Client: The site on this jawed-vertebrate acylphosphatase features a phenylalanine beside a patch of positive charge. The binder is a nanobody, and both chains are numbered sequentially.

Target: MKAKTALFQTLFLYLLLLKATTMSEELLSVDYEVYGKVQGVFFRKYTQSEGKKLGLVGWVQNTPAGTVQGQLQGPASKVKQMQEWLRTTGSPQSRIIKAEFNNEKTIENLDFKDFKVAR

Starting binder: QVQLQESGGGLVQAGGSLRLSCAASGQTSSIYDMGWFRQAPGKEREFVALIVLSDGSTYYADSVQGRFTISRDNAETTVYLQMNSLKPEDTAVYYCAAAKEPSDGDPDDYDYWGQGTQVTVSS

Backbone model:
């Protein structure tokens, strides 16, 4: 019956669109820590700049152990881009040995309004 | 524990040059980086340049890149700011600052500050 087939196709396309829309609107929160030559090379300033460029919120901070840590929040695709930047790029004079990511989760609301260098 | 003394400020015509000095005394072995900041009337203090004392690495604000040069004299822990091609917008009080930990040019991470020296660039 043509009417039942068209309704099924319309419903299927609607569910695909809804799923795609839901995936594009997902917000993630992730904690990170970056190891290497990452202090004294403007890493925090470049992290803040890249985070803001990607429309992310969160914070970045030097640790007493000589690493850089922080938190990222925002659209999932942008969080993933920022994670790749933290693993492979960083500031011009940095040398990244590794980046670790923890506590990755979906959130409904952003916990920050800006991307700040924390103390 | 560390005292900073700036010198070399003054009045200069646009296109001119000026050299600032900052002499550090006291427990200078504790300093990680030294830098220059400036503050114009009605504006927030802004980063100008810094030098990491252990390896001589230098960093500059975009607004001064290519015109200003930071350098040091290891023997006396003195830092210099050579300012070339000066513009009226370079007019400000210039402050020397020193940090015990990596600062990345953030004024809140500097532990010691000089009194400031006025630089005025006339058009």
């Amino acid at each position: 019956m043509k009417a039942k087939t068209a309704l099924f196709q319309t419903l299927f396309l609607y569910l695909l669109l809804l799923k795609a829309t839901t995936m594009s609107e997902e917000l993630l929160s992730v904690d990170y820590e970056v190891y290497g030559k990452v202090q004294g090379v403007f890493f925090r300033k470049y992290t803040q700049s890249e985070g803001k460029k990607l429309g992310l919120v969160g914070w970045v901070q030097n640790t007493p152990a000589g690493t850089v840590q922080g938190q990222l929040q925002g659209p999932a695709s942008k969080v993933k881009q920022m994670q790749e930047w933290l693993r492979t790029t960083g500031s011009p004079q940095s040398r990244i040995i590794k980046a670790e990511f923890n506590n990755e989760k979906t959130i409904e609301n952003l916990d920050f309004k800006d991307f700040k260098v924390a103390r | 524990q560390v005292q900073l003394q700036e010198s070399g400020g003054g009045l200069v015509q646009a296109g001119g040059s000026l050299r600032l000095s900052c002499a550090a005394s006291g427990q200078t072995s504790s300093i990680y980086d030294m830098g220059w900041f400036r503050q114009a009337p009605g504006k927030e203090r802004e980063f100008v340049a810094l030098i990491v004392l252990s390896d001589g690495s230098t960093y500059y604000a975009d607004s001064v890149q290519g015109r200003f040069t930071i350098s040091r004299d290891n023997a006396e822990t003195t830092v210099y700011l050579q300012m070339n091609s000066l513009k009226p917008e370079d007019t400000a009080v210039y402050y020397c600052a020193a940090a015990k930990e990596p600062s990345d040019g953030d004024p809140d991470d500097y532990d010691y500050w000089g009194q400031g020296t006025q630089v005025t660039v006339s058009s």

Consultant: That is target Phe42, contacted by binder Phe47, Leu50, Tyr59 and Asp104. Aspartates in the binder's CDR3 loop pair with target Arg44 and Arg119. All structures and outcomes here are computed, not measured.

Client: Each candidate makes swaps in the best binder so far, the reference. Rate p.Asp109Phe as positive, negative or null for affinity.

Consultant: Positive, by prediction, so it becomes the reference. Asp109 forms salt bridges with target Arg44 and Arg119; phenylalanine lies against both and reaches target Val117. Arginine's flat head and hydrocarbon stem probably make a good seat for a ring.

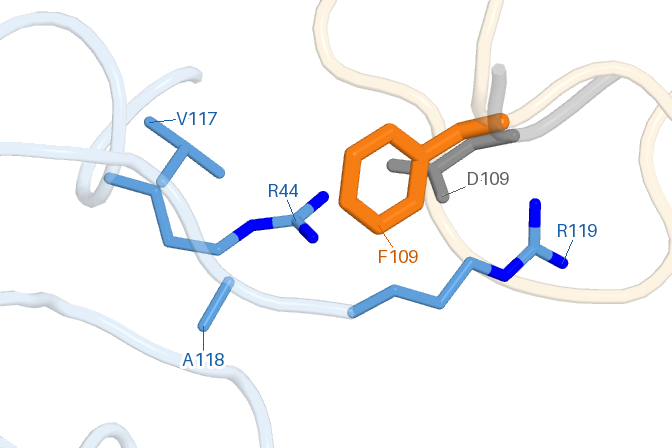
Swap p.Asp109Phe by target Arg44, Val117 and Arg119, with the old side chain gray, the new orange and the target blue. Throughout, dashed lines are the polar contacts of just the one model drawn; a bond that most other predictions lack is treated as absent in the text.

Client: Describe the change in affinity from p.Asp108Asn, p.Phe109Leu and p.Tyr110Trp.

Consultant: Predicted affinity falls sharply, with no reliable pose. In the reference, Asp108's backbone hydrogen-bonds to target Arg119, while Tyr110 has no steady contact. Losing the Phe109 ring may matter, but it is not isolated.

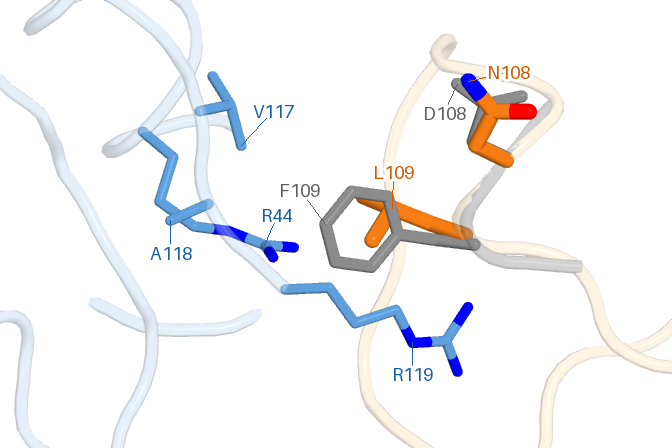
Swaps p.Phe109Leu and p.Asp108Asn, overlaid on the earlier pose, by target Arg44 and Arg119.

Client: Could p.Asp106Glu boost binding?

Consultant: No, it is predicted to reduce binding. Asp106 has no steady contact in this reference, whereas glutamate pairs with target Lys45, and binder Asp104 gains a hydrogen bond to target Arg44's backbone. These gains leave the decline unexplained.

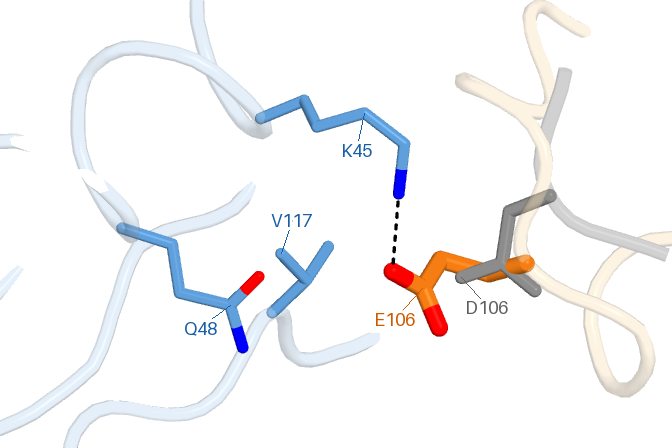
Swap p.Asp106Glu by target Lys45, Gln48 and Val117.

Client: Does p.Leu50Val weaken or strengthen the association?

Consultant: Neither, as modelled, so the reference stands. Both hydrophobic side chains reach target Phe42 from CDR2, and the shorter apparently suffices.

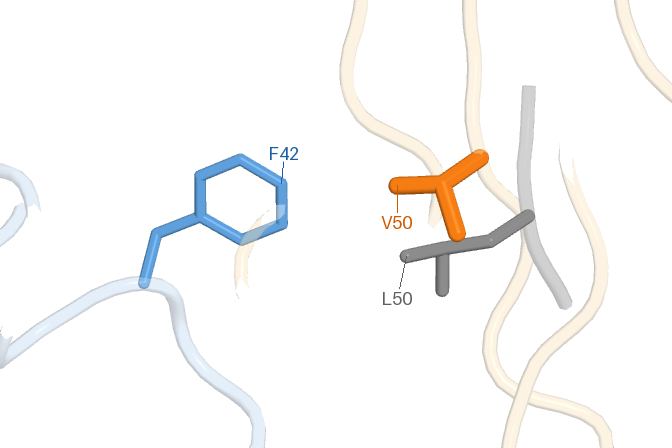
Swap p.Leu50Val by target Phe42.

Client: Rate p.Tyr32Phe, p.Tyr59Val and p.Gly105Ala together.

Consultant: Strongly negative, by prediction. Position 32 in CDR1 loses target Gly40. Tyr59 spans target Gly40, Val41, Phe42 and Gln93, but valine keeps only Phe42. Ala105 presses closer to that ring, while binder Phe47 loses it. No single swap can be blamed.

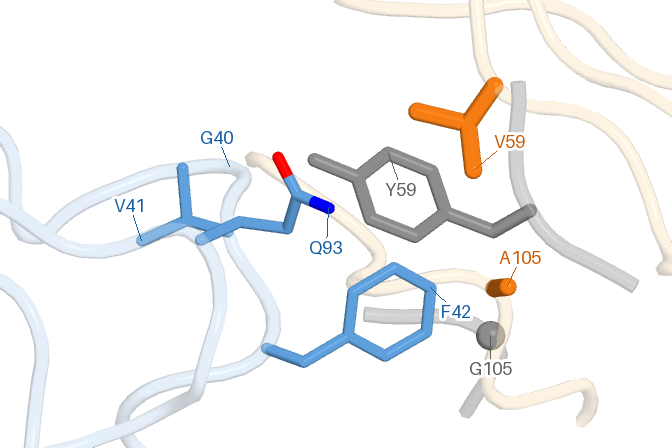
Swaps p.Tyr59Val and p.Gly105Ala by target Gly40, Phe42 and Gln93.

Client: How does affinity change with p.Ala99Ser, p.Ser103Gly and p.Asp108Tyr?

Consultant: Predicted affinity rises, and all three CDR3 swaps enter the reference. Position 99 still lacks steady contact, and 103 still grazes target Arg44. Tyr108 rests against target Arg119, replacing a backbone hydrogen bond. Another ring on arginine is a plausible cause, though not isolated.

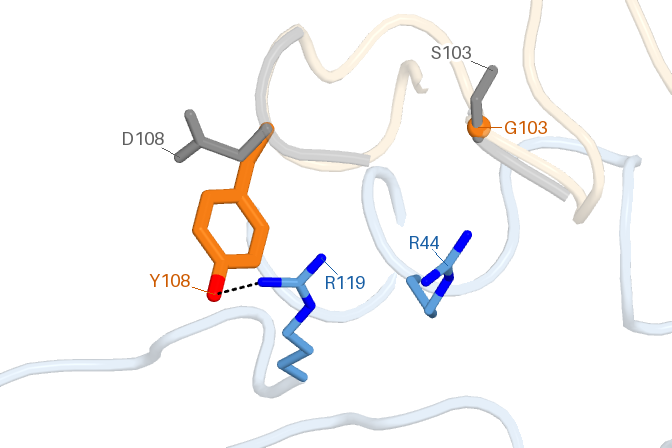
Swaps p.Asp108Tyr and p.Ser103Gly by target Arg44 and Arg119.

Client: Could p.Val52Pro, p.Tyr59Leu and p.Tyr108Phe improve binding?

Consultant: No, expected binding drops steeply, and the binder's placement is uncertain. Val52 only brushes target Gly40, but proline might distort CDR2. Leucine also removes Tyr59's ring and hydroxyl, while Phe108 drops only a hydroxyl.

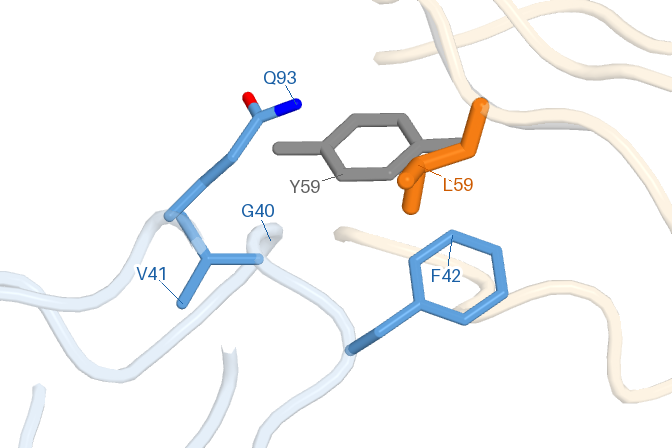
Swap p.Tyr59Leu, overlaid on the earlier pose, by target Phe42 and Gln93.

Client: Do p.Tyr32Phe, p.Leu50Val and p.Asp106Glu together weaken or strengthen the association?

Consultant: They strengthen it, as modelled, giving a new reference. Phe32 and Val50 keep target Gly40 and Phe42 respectively, and Glu106 adds a salt bridge to target Lys45 and contact with Val117. Binder Tyr59 loses its hydrogen bonds, while Asp104 shifts its hydrogen bond from target Phe42's backbone to Arg44's. Glu106 alone is worse and Val50 alone neutral, so the benefit seems to depend on Phe32 or the combination.

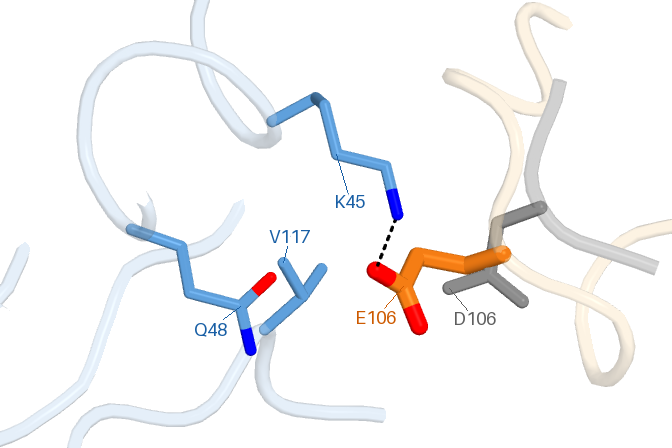
Swap p.Asp106Glu by target Lys45, Gln48 and Val117.

Client: How do you rate p.Ser57Tyr, p.Glu106Trp and p.Phe109Asp?

Consultant: Heavily negative in the prediction, with no dependable structure. Ser57 merely skims target Gln93, but the other swaps remove the charge facing target Lys45 and the ring on the target's arginines. Either loss could contribute.

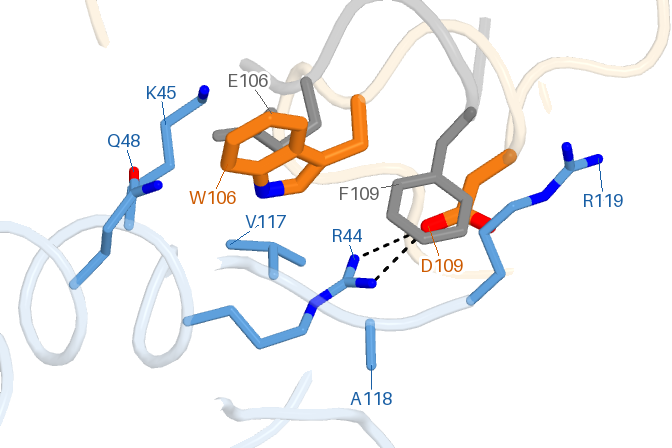
Swaps p.Glu106Trp and p.Phe109Asp by target Arg44, Lys45 and Arg119.

Client: Describe the effect of p.Asp104Glu, p.Glu106Pro and p.Tyr108Asn.

Consultant: Predicted affinity falls greatly, and no clear pose emerges. Glutamate keeps Asp104's charge but may be too long for its fit against target Arg44. The side chains serving target Lys45 and Arg119 are replaced too.

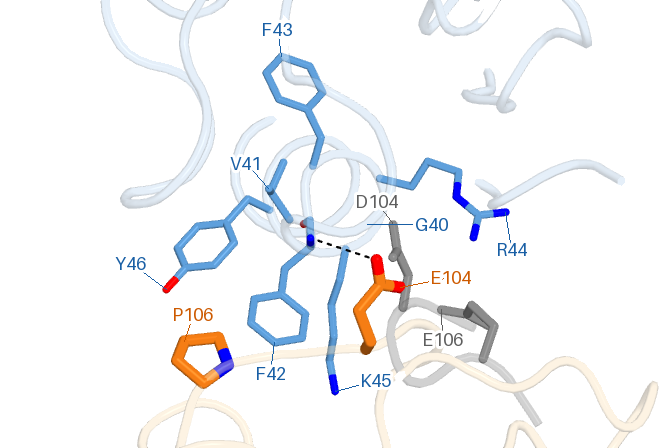
Swaps p.Asp104Glu and p.Glu106Pro by target Phe42, Arg44 and Lys45.

Client: Could p.Gly105Asn boost binding?

Consultant: No, computed binding is far weaker, without a trustworthy pose. Gly105's backbone hydrogen-bonds to target Lys45. That close approach may need glycine's small size or backbone flexibility.

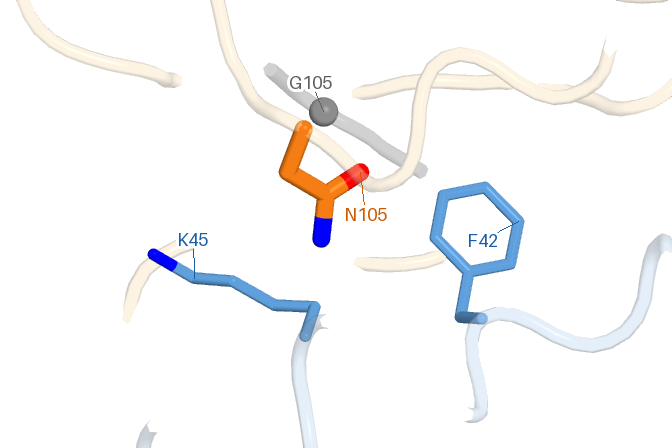
Swap p.Gly105Asn by target Phe42 and Lys45.

Client: Do p.Gly103Ser, p.Glu106Asp and p.Tyr108Asp weaken or strengthen the association?

Consultant: They are predicted to weaken it greatly. Position 103 still grazes target Arg44, but the shorter Asp106 loses target Lys45 and Val117, and Asp108 hardly reaches target Arg119. Binder Phe47 also leaves target Phe42, although binder Ser57 gains a hydrogen bond. Negative charge alone seems insufficient here.

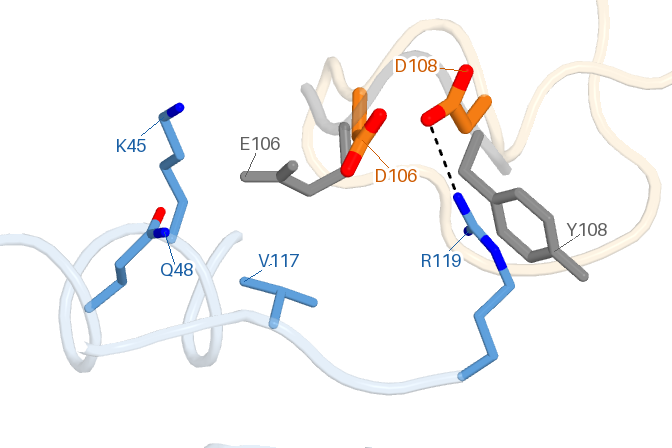
Swaps p.Glu106Asp and p.Tyr108Asp by target Lys45, Val117 and Arg119.

Client: Rate the candidate with p.Tyr59Phe, p.Tyr108Phe and p.Phe109Trp.

Consultant: Strongly negative, as computed. Phe59 and Phe108 keep their partners, but Trp109 loses target Arg44 and Val117, retaining only Arg119. Tryptophan may be too bulky, though the missing hydroxyls could also count.

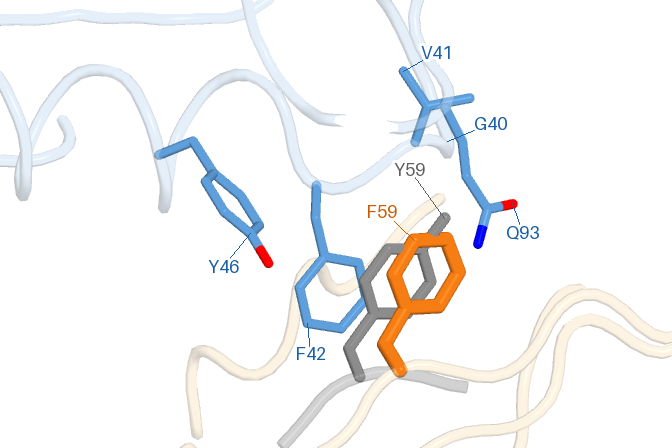
Swap p.Tyr59Phe by target Val41, Phe42 and Gln93.

Client: What happens to affinity with p.Tyr59Phe, p.Asp104Asn and p.Glu106Asp?

Consultant: Predicted affinity plunges, leaving the pose unresolved. Position 59 keeps a ring, but neutral asparagine cannot reproduce Asp104's salt bridge to target Arg44, and Asp106 may fall short of target Lys45.

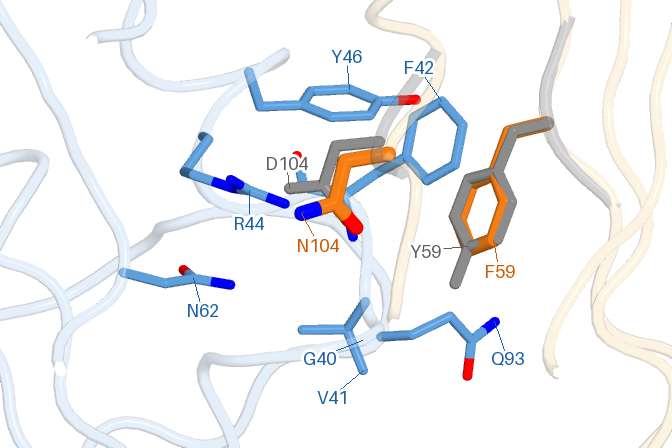
Swaps p.Asp104Asn and p.Tyr59Phe, overlaid on the earlier pose, by target Phe42, Arg44 and Gln93.

Client: Could p.Phe109Arg improve binding?

Consultant: No, a large reduction is expected. The ring's packing gives way to a positive charge near target Arg44, and binder Pro102 and Asp104 lose hydrogen bonds to that residue. Repulsion probably unsettles the loop.

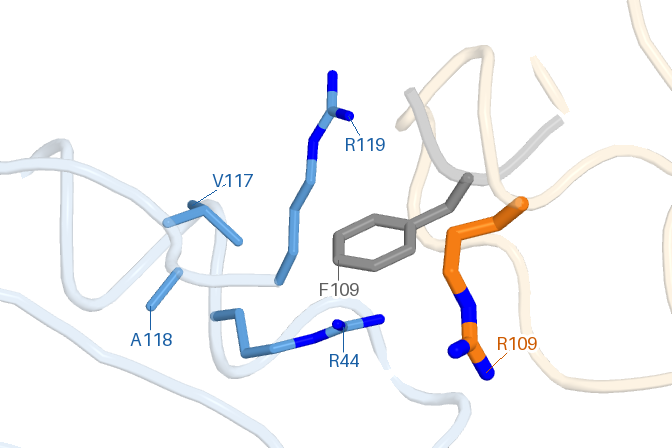
Swap p.Phe109Arg by target Arg44, Val117 and Arg119.

Client: Do p.Tyr59Arg, p.Pro102Tyr and p.Asp104Ala weaken or strengthen the association?

Consultant: They weaken it severely in the model, which finds no convincing placement. In the reference, Tyr59 lies against target Phe42, Pro102 meets target Gly40 and Arg44, and Asp104 pairs with that arginine. The swaps' effects cannot be separated.

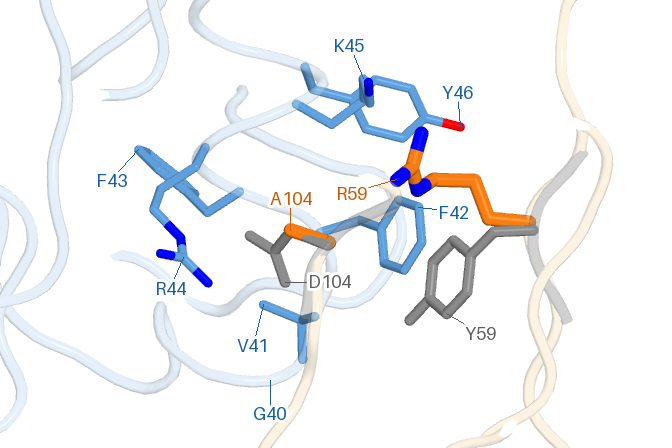
Swaps p.Asp104Ala and p.Tyr59Arg, overlaid on the earlier pose, by target Phe42 and Arg44.

Client: Rate p.Glu106Pro alone.

Consultant: Very negative, by prediction. Proline keeps target Val117 but loses the salt bridge to Lys45, and binder Asp104 loses its bond to target Arg44's backbone. New hydrogen bonds from binder Tyr108 and Phe109 apparently cannot compensate. Lost charge or a stiffer loop could be responsible.

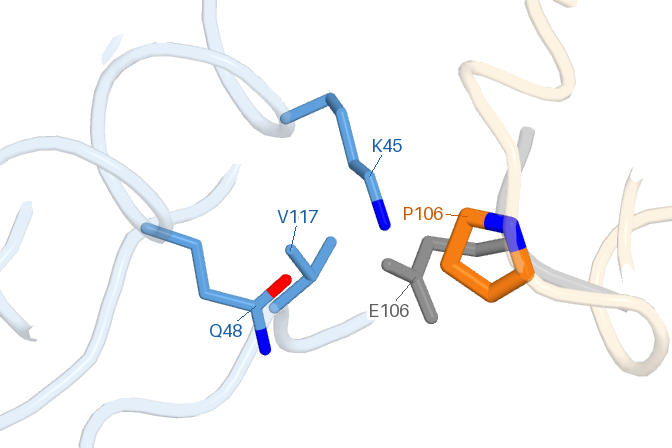
Swap p.Glu106Pro by target Lys45, Gln48 and Val117.

Client: Describe the change from p.Asp104Arg.

Consultant: Predicted affinity falls steeply, with no settled pose. Asp104 nestles against target Phe42 and Arg44, engaging the latter's backbone and charge. A long, positive side chain probably brings both crowding and repulsion.

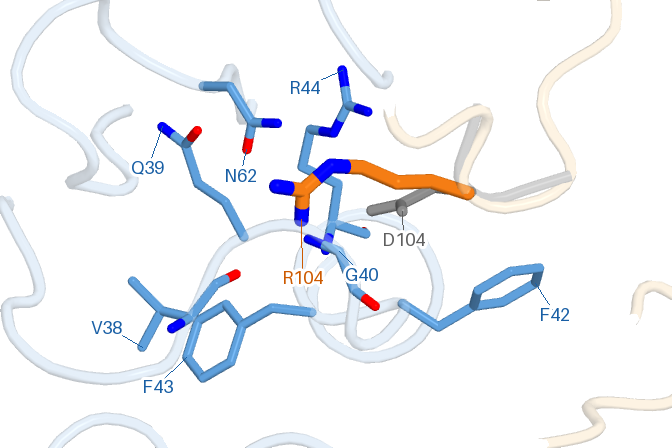
Swap p.Asp104Arg, overlaid on the earlier pose, by target Phe42 and Arg44.

Client: Which design is best overall?

Consultant: The one carrying p.Tyr32Phe, p.Leu50Val, p.Ala99Ser, p.Ser103Gly, p.Asp106Glu, p.Asp108Tyr and p.Asp109Phe. Its predicted binding is far better than the starting binder's, and its interface is confidently modelled.

Final binder: QVQLQESGGGLVQAGGSLRLSCAASGQTSSIFDMGWFRQAPGKEREFVAVIVLSDGSTYYADSVQGRFTISRDNAETTVYLQMNSLKPEDTAVYYCAASKEPGDGEPYFYDYWGQGTQVTVSS

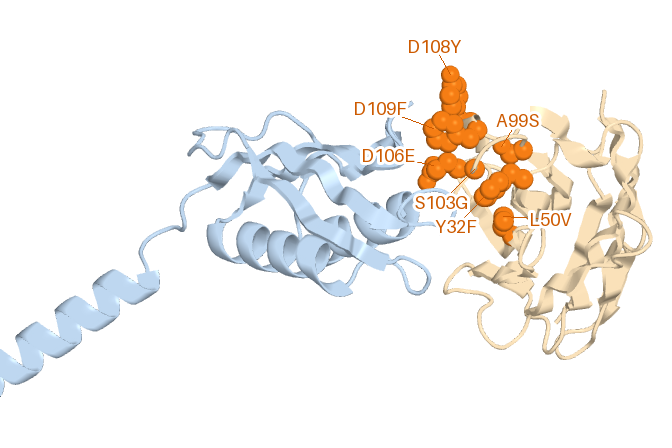
The final complex, with the target pale blue, the binder pale orange and side chains differing from the start as orange spheres.

Client: What does this target want from a binder?

Consultant: The predictions favor hydrophobic cover for target Phe42 from binder Phe47, Tyr59 and valine or leucine at 50, with binder Phe32 and Pro102 against target Gly40. For the positive patch, they favor rings alongside well-placed acids: binder Phe109 across target Arg44, Val117 and Arg119, Tyr108 on target Arg119, and Asp104 paired with target Arg44. Binder Gly105 and Glu106 serve target Lys45, though that glutamate is favored only with its accompanying swaps.

Single swaps argue against arginine at binder positions 104 and 109, asparagine at 105 and proline at 106. Less certainly, grouped swaps argue against removing the rings at 59 and 108 or resizing the side chain at 109.